The target was a DUF2794 domain-containing protein from Rhodobacter capsulatus. Its site comprised an exposed strand edge, a neighbouring helix and the surrounding loops.

Target sequence: MTLQPPTPFPGPAPAPAQVTFDRRELGAILAVYGRMVAMAEARDYALSFGREAAVFAILRRTMESPLYRLEKRPALRNRQGIYALIGAEGQVLKRGHELAPLLRVIERKLIRAVE

Starting 77-residue minibinder: PPPEEEEELEAFVQEIIDEAEDELEERREEADEDPRPRIIIFIEGPNGRIYAYTRRGKKLVPVSSPADAFRVIVREQ

Modelled complex:
Amino acid sequence: MTLQPPTPFPGPAPAPAQVTFDRRELGAILAVYGRMVAMAEARDYALSFGREAAVFAILRRTMESPLYRLEKRPALRNRQGIYALIGAEGQVLKRGHELAPLLRVIERKLIRAVE
Amino acid sequence: PPPEEEEELEAFVQEIIDEAEDELEERREEADEDPRPRIIIFIEGPNGRIYAYTRRGKKLVPVSSPADAFRVIVREQ
């Protein structure tokens, strides 16, 4: 397999050219996503490593608009926070400095959807 | 850019996929469904171009229309 962009992607030491989720962030997101898959509310996912933002998109089906996008933008650290949760219609559902409150929004909607 | 950097990126992406699959496999063993989600990875290169890859078996392969996939999945405009 070949990744076409020859970008300097860091090992542990240098700052990355792209924004990424760390292991703690990814584990938390995947736990919620996995619960959605187990409840048949999601099937697929996408990850985006951009120069200004990382995105985890939760999909019902590939090539359709996502149910949710979780966005990490470090440049907003001193503003409304580096994390944003974006809904299926592109609306910002919640923004903040910590990931867990955004994931709780997804979890609350998940409970309502299956009840 | 040096080949070592490409190998590091590929290894990083593979680690993410492996962790995701481990997490999901524990939940899927009870569901009796296809155990593997479709995964698309987008990477923005230094020139601003978007590259996209999907999983096929144990390999990541390029997606045929990266910019279109990116607009639909990552940015809704």
């Amino acid at each position: 397999m070949t990744l076409q962009p020859p970008t300097p992607f860091p090992g542990p030491a240098p700052a990355p050219a792209q924004v990424t989720f760390d292991r703690r962030e990814l584990g938390a997101i995947l736990a919620v996503y996995g619960r959605m898959v187990a409840m048949a509310e999601a099937r697929d996912y996408a990850l985006s490593f951009g120069r200004e933002a990382a995105v985890f998109a939760i999909l019902r089906r590939t090539m359709e608009s996502p149910l949710y996008r979780l966005e990490k933008r470090p440049a907003l650290r001193n503003r409304q926070g580096i994390y944003a949760l974006i809904g299926a219609e592109g609306q910002v559902l919640k923004r903040g400095h910590e990931l867990a409150p955004l994931l709780r929004v997804i979890e609350r909607k998940l409970i309502r959807a299956v009840e | 850019p040096p080949p070592e950097e490409e190998e590091e990126l590929e290894a990083f992406v593979q680690e993410i996929i492996d962790e995701a699959e481990d997490e999901l496999e524990e939940r899927r063993e009870e569901a009796d469904e296809d155990p593997r989600p479709r995964i698309i990875i987008f990477i923005e290169g230094p020139n601003g171009r978007i590259y996209a890859y999907t999983r096929r078996g144990k390999k990541l392969v390029p997606v045929s229309s990266p910019a279109d996939a990116f607009r639909v999945i990552v940015r809704e405009q």

All structures and outcomes here came from prediction, with no affinity measured. The binder's first strand paired with target Tyr45, Leu47 and Phe49, its first helix lay against the target helix, and its second helix reached target Met63 and Arg69. Each trial edited the baseline, meaning the best binder so far, and edits were carried forward only where stated.

Trial 1 changed Val74 to Thr in the second helix, where valine contacted target Ser48 and Val55 and made a backbone hydrogen bond to target Arg69. The variant scored below the baseline. Threonine only grazed that arginine, suggesting that a hydroxyl suited this spot less than a methyl.

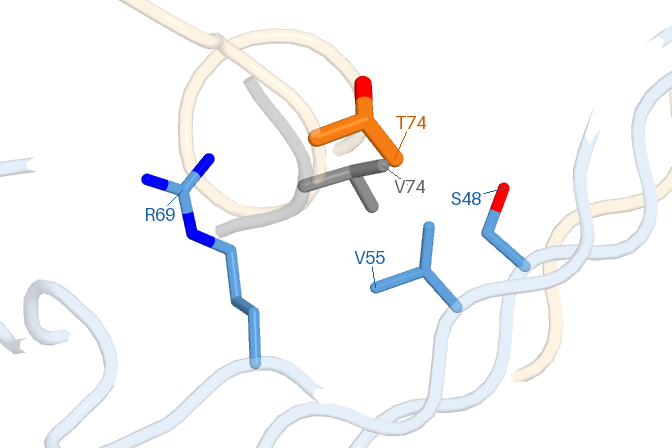
Val74 to Thr (old side chain gray, new orange) with target Ser48, Val55 and Arg69 (blue). Throughout, dashed lines are the polar contacts of just the one model drawn; the text follows the consensus of the predictions, so the two can differ.

Trial 2 combined Glu15 to Ala, Glu19 to Lys and Pro62 to Ile. In the first helix, Glu15 formed a salt bridge with target Arg23 and Glu19 brushed it; Pro62 had no steady partner. The score fell far below the baseline. No reliable pose emerged, possibly because the charge facing that arginine had turned unfavorable.

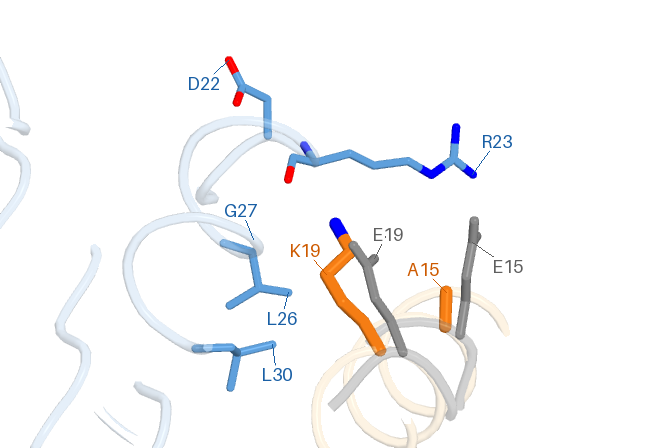
Glu15 to Ala and Glu19 to Lys, overlaid on the earlier pose near target Arg23.

Trial 3 changed Glu5 to Asp, Arg38 to Ala and Gly45 to Asn. Glu5 was free, loop residue Arg38 engaged target Asp44 and Tyr45, and Gly45 skimmed target Arg51. This design scored far below the baseline. Ala38 kept its contacts, but the binder shifted and its Ile40 lost a backbone bond to target Tyr45, perhaps loosening the strand pairing.

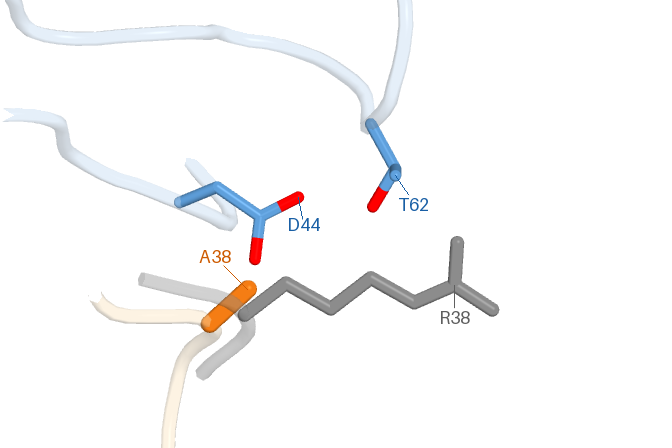
Arg38 to Ala with target Asp44 and Thr62.

Trial 4 changed Arg75 to Gly in the tail, which lightly touched target Arg69. It scored far below the baseline. The binder could no longer be placed confidently, which so slight a contact did not explain.

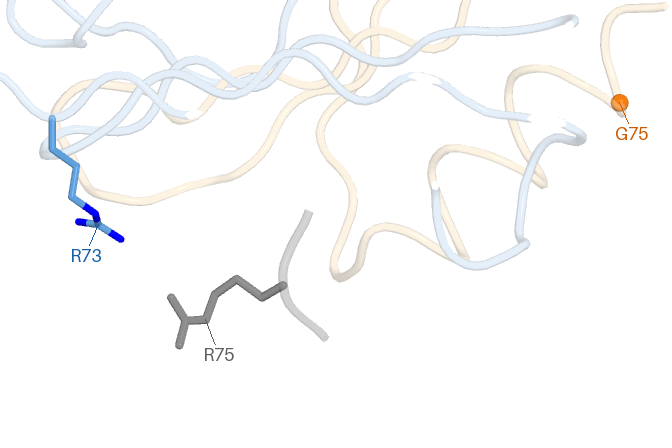
Arg75 to Gly, overlaid on the earlier pose near target Arg73.

Trial 5 combined Glu5 to Asn, Leu60 to Tyr and Ile73 to Trp. Only Ile73, in the second helix, had partners, target Met63 and Arg69. The result scored below the baseline. In a shifted pose, Asn5 reached target Pro14, Trp73 held no contact, and binder Phe12 and Ile16 left target Phe49. The indole may have been too bulky.

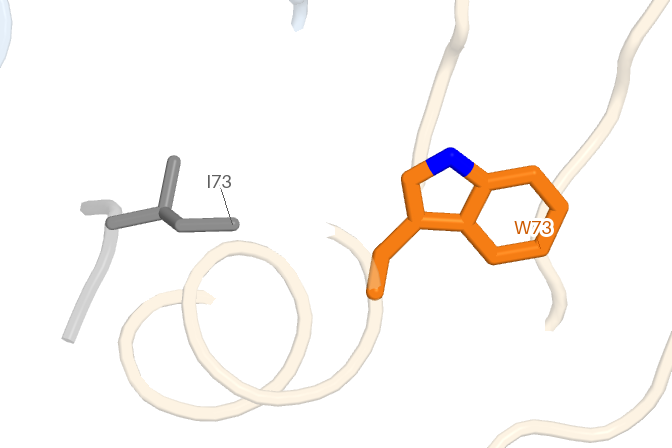
Ile73 to Trp, with the old binder overlaid on the new pose.

Trial 6 changed Glu23 to Ile, Arg38 to Lys and Ile39 to Val, which had rested on target Leu30, Asp44 and Tyr45, respectively. The design scored above the baseline, and all three edits were kept. Those contacts persisted, while Ile23 added target Gly27 and Lys38 added target Thr62. A nonpolar side chain plausibly suited the target helix, although no edit was isolated.

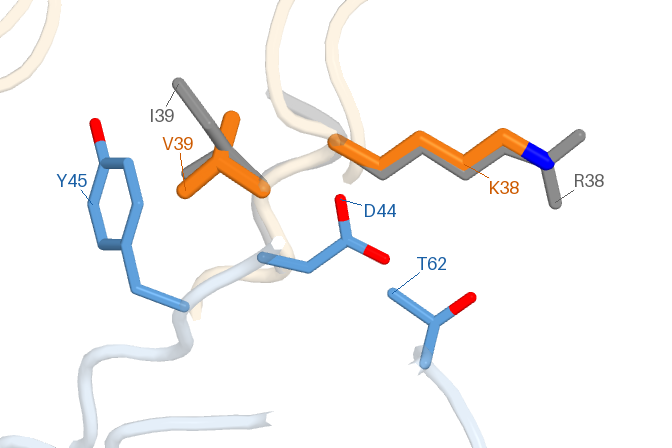
Arg38 to Lys and Ile39 to Val with target Asp44, Tyr45 and Thr62.

Trial 7 combined Val72 to Phe, Ile73 to Val and Arg75 to Gly. Val72 touched target Glu64, Ile73 met target Met63 and Arg69, and Arg75 was now free. Together they scored below the baseline. Phe72 gained target Met63 and Val73 gained target Leu59, but binder Glu76 approached target Glu71, a possible repulsion.

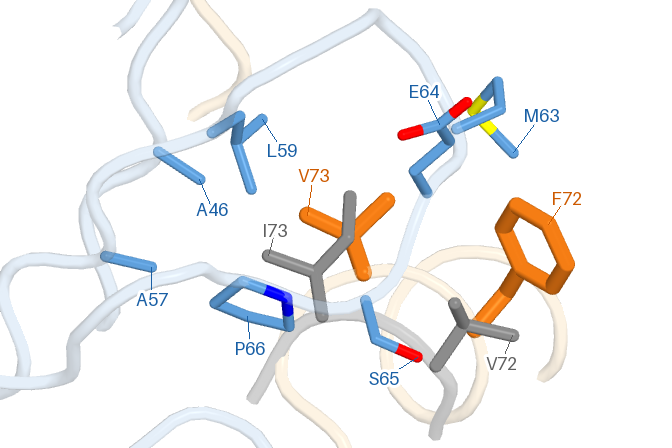
Val72 to Phe and Ile73 to Val with target Leu59, Met63 and Glu64.

Trial 8 changed Phe42 to Val, Ile43 to Val and Val72 to Phe, which lay against target Ser48, Gln18 and Glu64, respectively. The score was about level with the baseline. Strand pairing survived and Phe72 spread over target Leu59 and Met63 through Pro66, but binder Val74 lost its contacts, perhaps cancelling any gain.

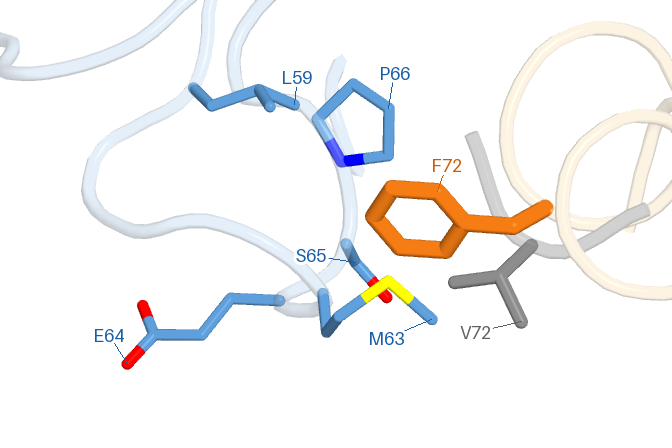
Val72 to Phe with target Leu59 and Met63 through Pro66.

Trial 9 combined Val39 to Leu, Ile73 to Met and Val74 to Phe, whose partners included target Tyr45, Met63 and Val55, respectively. The variant scored far below the baseline. Phe74 moved to target Ala46, Leu59 and Met63, and binder Ile40 lost its backbone bond to target Tyr45. The larger side chains may have strained the pairing.

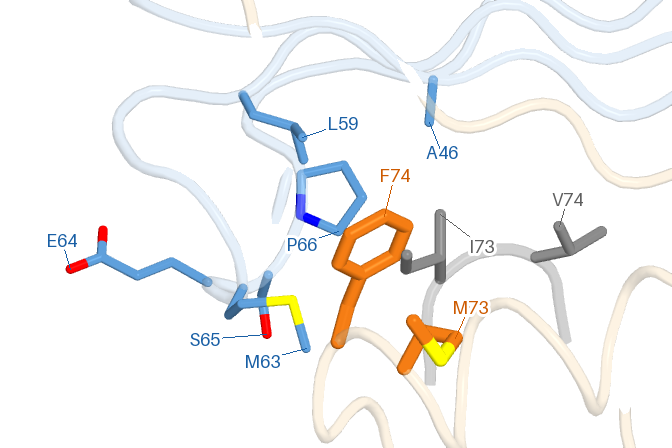
Ile73 to Met and Val74 to Phe near target Leu59 and Met63, with the old binder overlaid on the new pose.

Trial 10 changed Glu30 to Pro in a loop with no steady target contact. It scored about the same as the baseline. Proline likewise stayed off the interface.

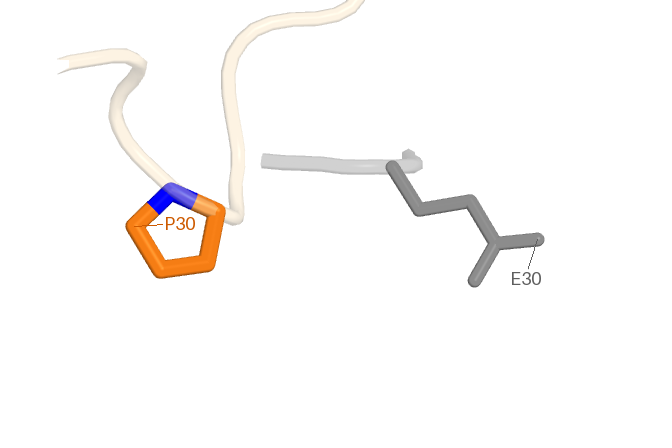
Glu30 to Pro, with the old binder overlaid on the new pose.

Trial 11 changed Arg28 to Phe at a first-helix position without a partner. The score roughly matched the baseline. The ring found no partner either, although the pose moved.

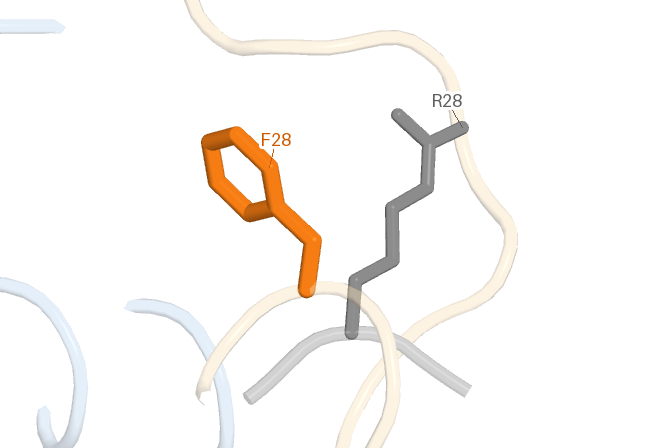
Arg28 to Phe on the binder.

Trial 12 combined Glu19 to Leu, Ile43 to Val and Arg75 to Gly. Glu19 formed a salt bridge with target Arg23, Ile43 touched target Gln18, and Arg75 was free. Scoring above the baseline, this design replaced it. Leu19 lay against target Arg23 and Leu26, while contacts at the other two positions were unchanged. Nonpolar packing probably outweighed the salt bridge, and Gly75 was tolerated here despite trial 4.

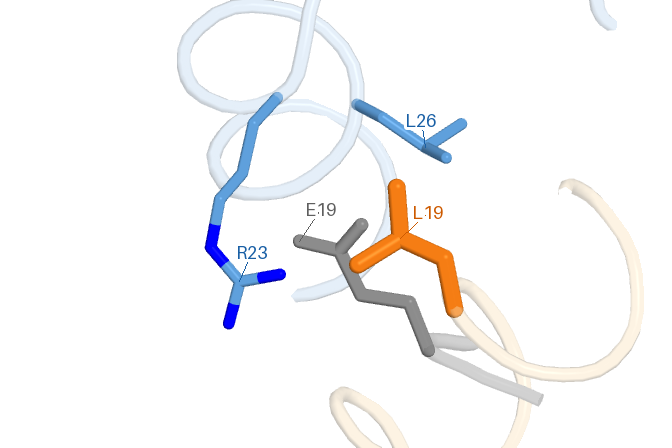
Glu19 to Leu with target Arg23 and Leu26.

Trial 13 changed Ala69 to Leu, a second-helix position against target Met63. The score stayed near the baseline. Leucine reached only the same methionine, so its bulk apparently added little.

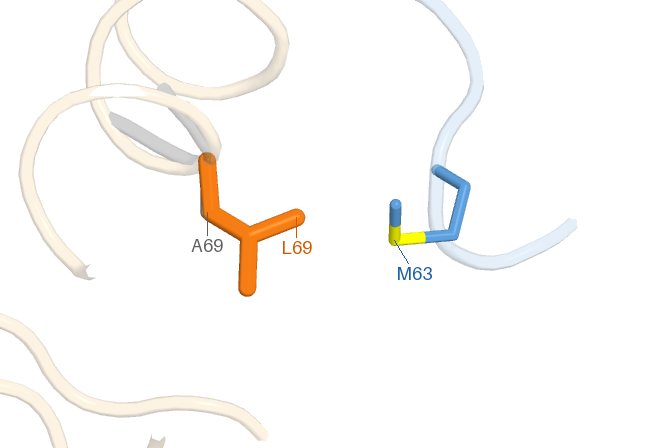
Ala69 to Leu with target Met63.

Trial 14 changed Ile23 to Asn, Pro46 to Asp and Ile73 to His. Ile23 covered target Gly27 and Leu30, Pro46 grazed target Arg51, and Ile73 touched target Met63. The combination scored below the baseline. Asp46 gained a salt bridge to that arginine and His73 a hydrogen bond to that methionine's backbone, but Asn23 lost target Gly27. The polar contacts may not have repaid the loss of two hydrophobic side chains.

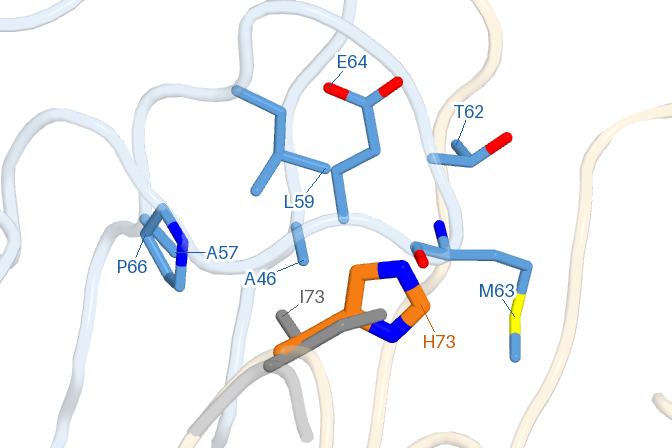
Ile73 to His with target Ala46, Leu59 and Met63.

Trial 15 changed Ile16 to Gln in the first helix, against target Phe49. This edit scored above the baseline and was retained. Glutamine kept the contact, while binder Phe12, Ala20 and Ile23 gained target Gln18, Tyr45 and Arg23, respectively. The benefit may have come from better seating of the whole helix.

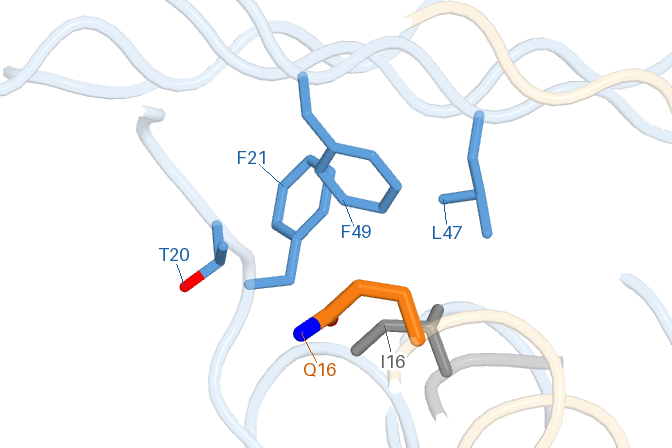
Ile16 to Gln with target Thr20, Phe21, Leu47 and Phe49.

Trial 16 combined Arg28 to Phe, Lys58 to Arg and Val74 to Thr. Only Val74 had partners, target Ser48, Val55 and Arg69. The score dropped far below the baseline. Thr74 lost all three, and trial 1 made it the likeliest cause.

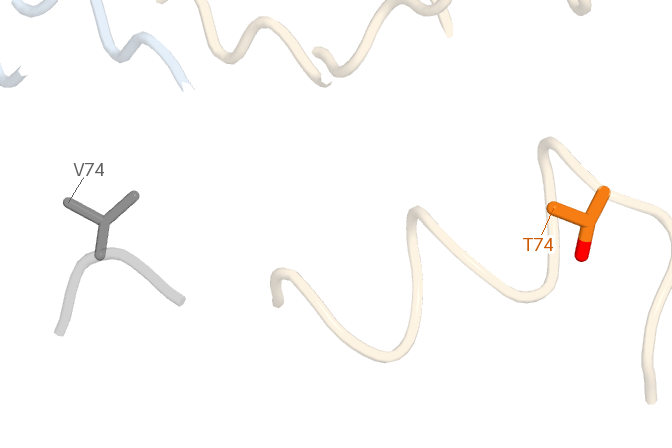
Val74 to Thr, with the old binder overlaid on the new pose.

Trial 17 changed Leu19 to Glu, Pro37 to Ala and Ile73 to Val. Leu19 touched target Arg23 and Leu26, Pro37 target Tyr45, and Ile73 target Met63. It scored below the baseline. Glu19 regained its salt bridge, but Ala37 moved to target Arg43 and Val73 to target Leu59. Binder Ala20 also left target Tyr45, suggesting a cost from reduced nonpolar packing.

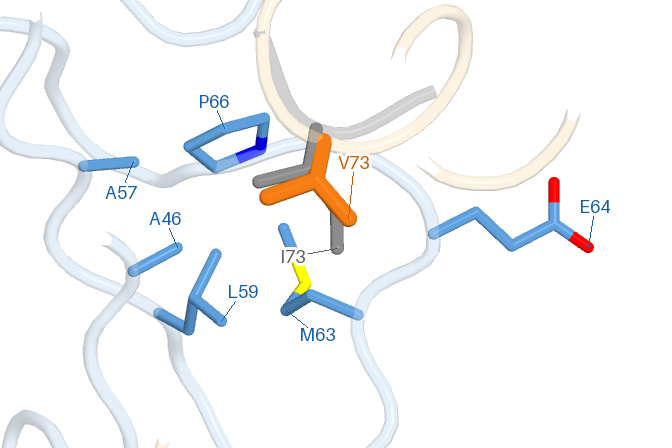
Ile73 to Val with target Leu59 and Met63.

Trial 18 changed Glu76 to Arg in the tail, which had no steady contact there. The variant scored about even with the baseline. Arginine also remained unpaired, so the charge reversal seemed to matter little.

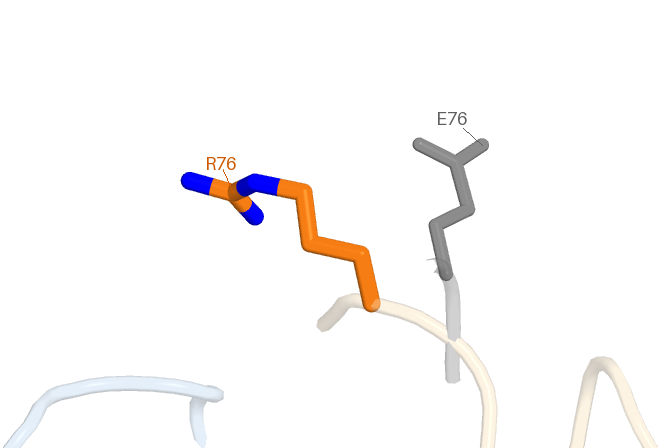
Glu76 to Arg on the binder.

The best design came from trial 15 and scored far above the start, with a confidently predicted interface. It carried Ile16 to Gln, Glu19 to Leu, Glu23 to Ile, Arg38 to Lys, Ile39 to Val, Ile43 to Val and Arg75 to Gly.

Final sequence: PPPEEEEELEAFVQEQIDLAEDILEERREEADEDPRPKVIIFVEGPNGRIYAYTRRGKKLVPVSSPADAFRVIVGEQ

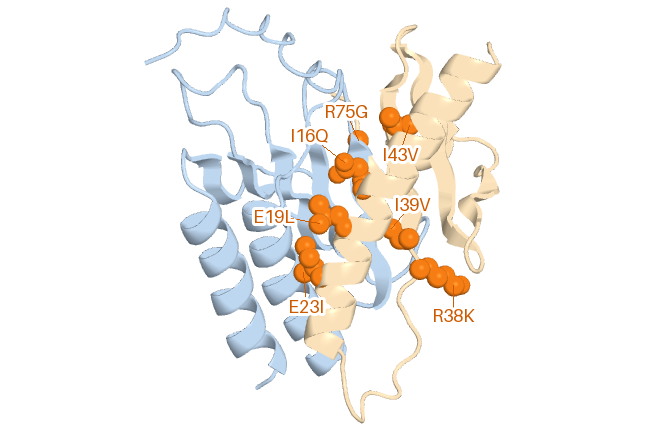
The final complex, with the target pale blue, the binder pale orange and changed side chains as orange spheres.

The predictions favored a binder whose residues 38 to 44 paired through the backbone with target Tyr45, Leu47 and Phe49, with valine sufficient at binder positions 39 and 43. On the first helix, they favored Gln16 alongside Phe12 against target Phe49, and aliphatic side chains at 19 and 23 over target Arg23, Leu26 and Leu30, although those two arrived only with other edits. On the second helix, they favored keeping Val74 against target Ser48 and Val55 and, less certainly, Ile73 against target Met63. They argued against threonine at binder position 74, and against combinations that broke the strand pairing, enlarged positions 73 and 74, or brought positive charge toward target Arg23.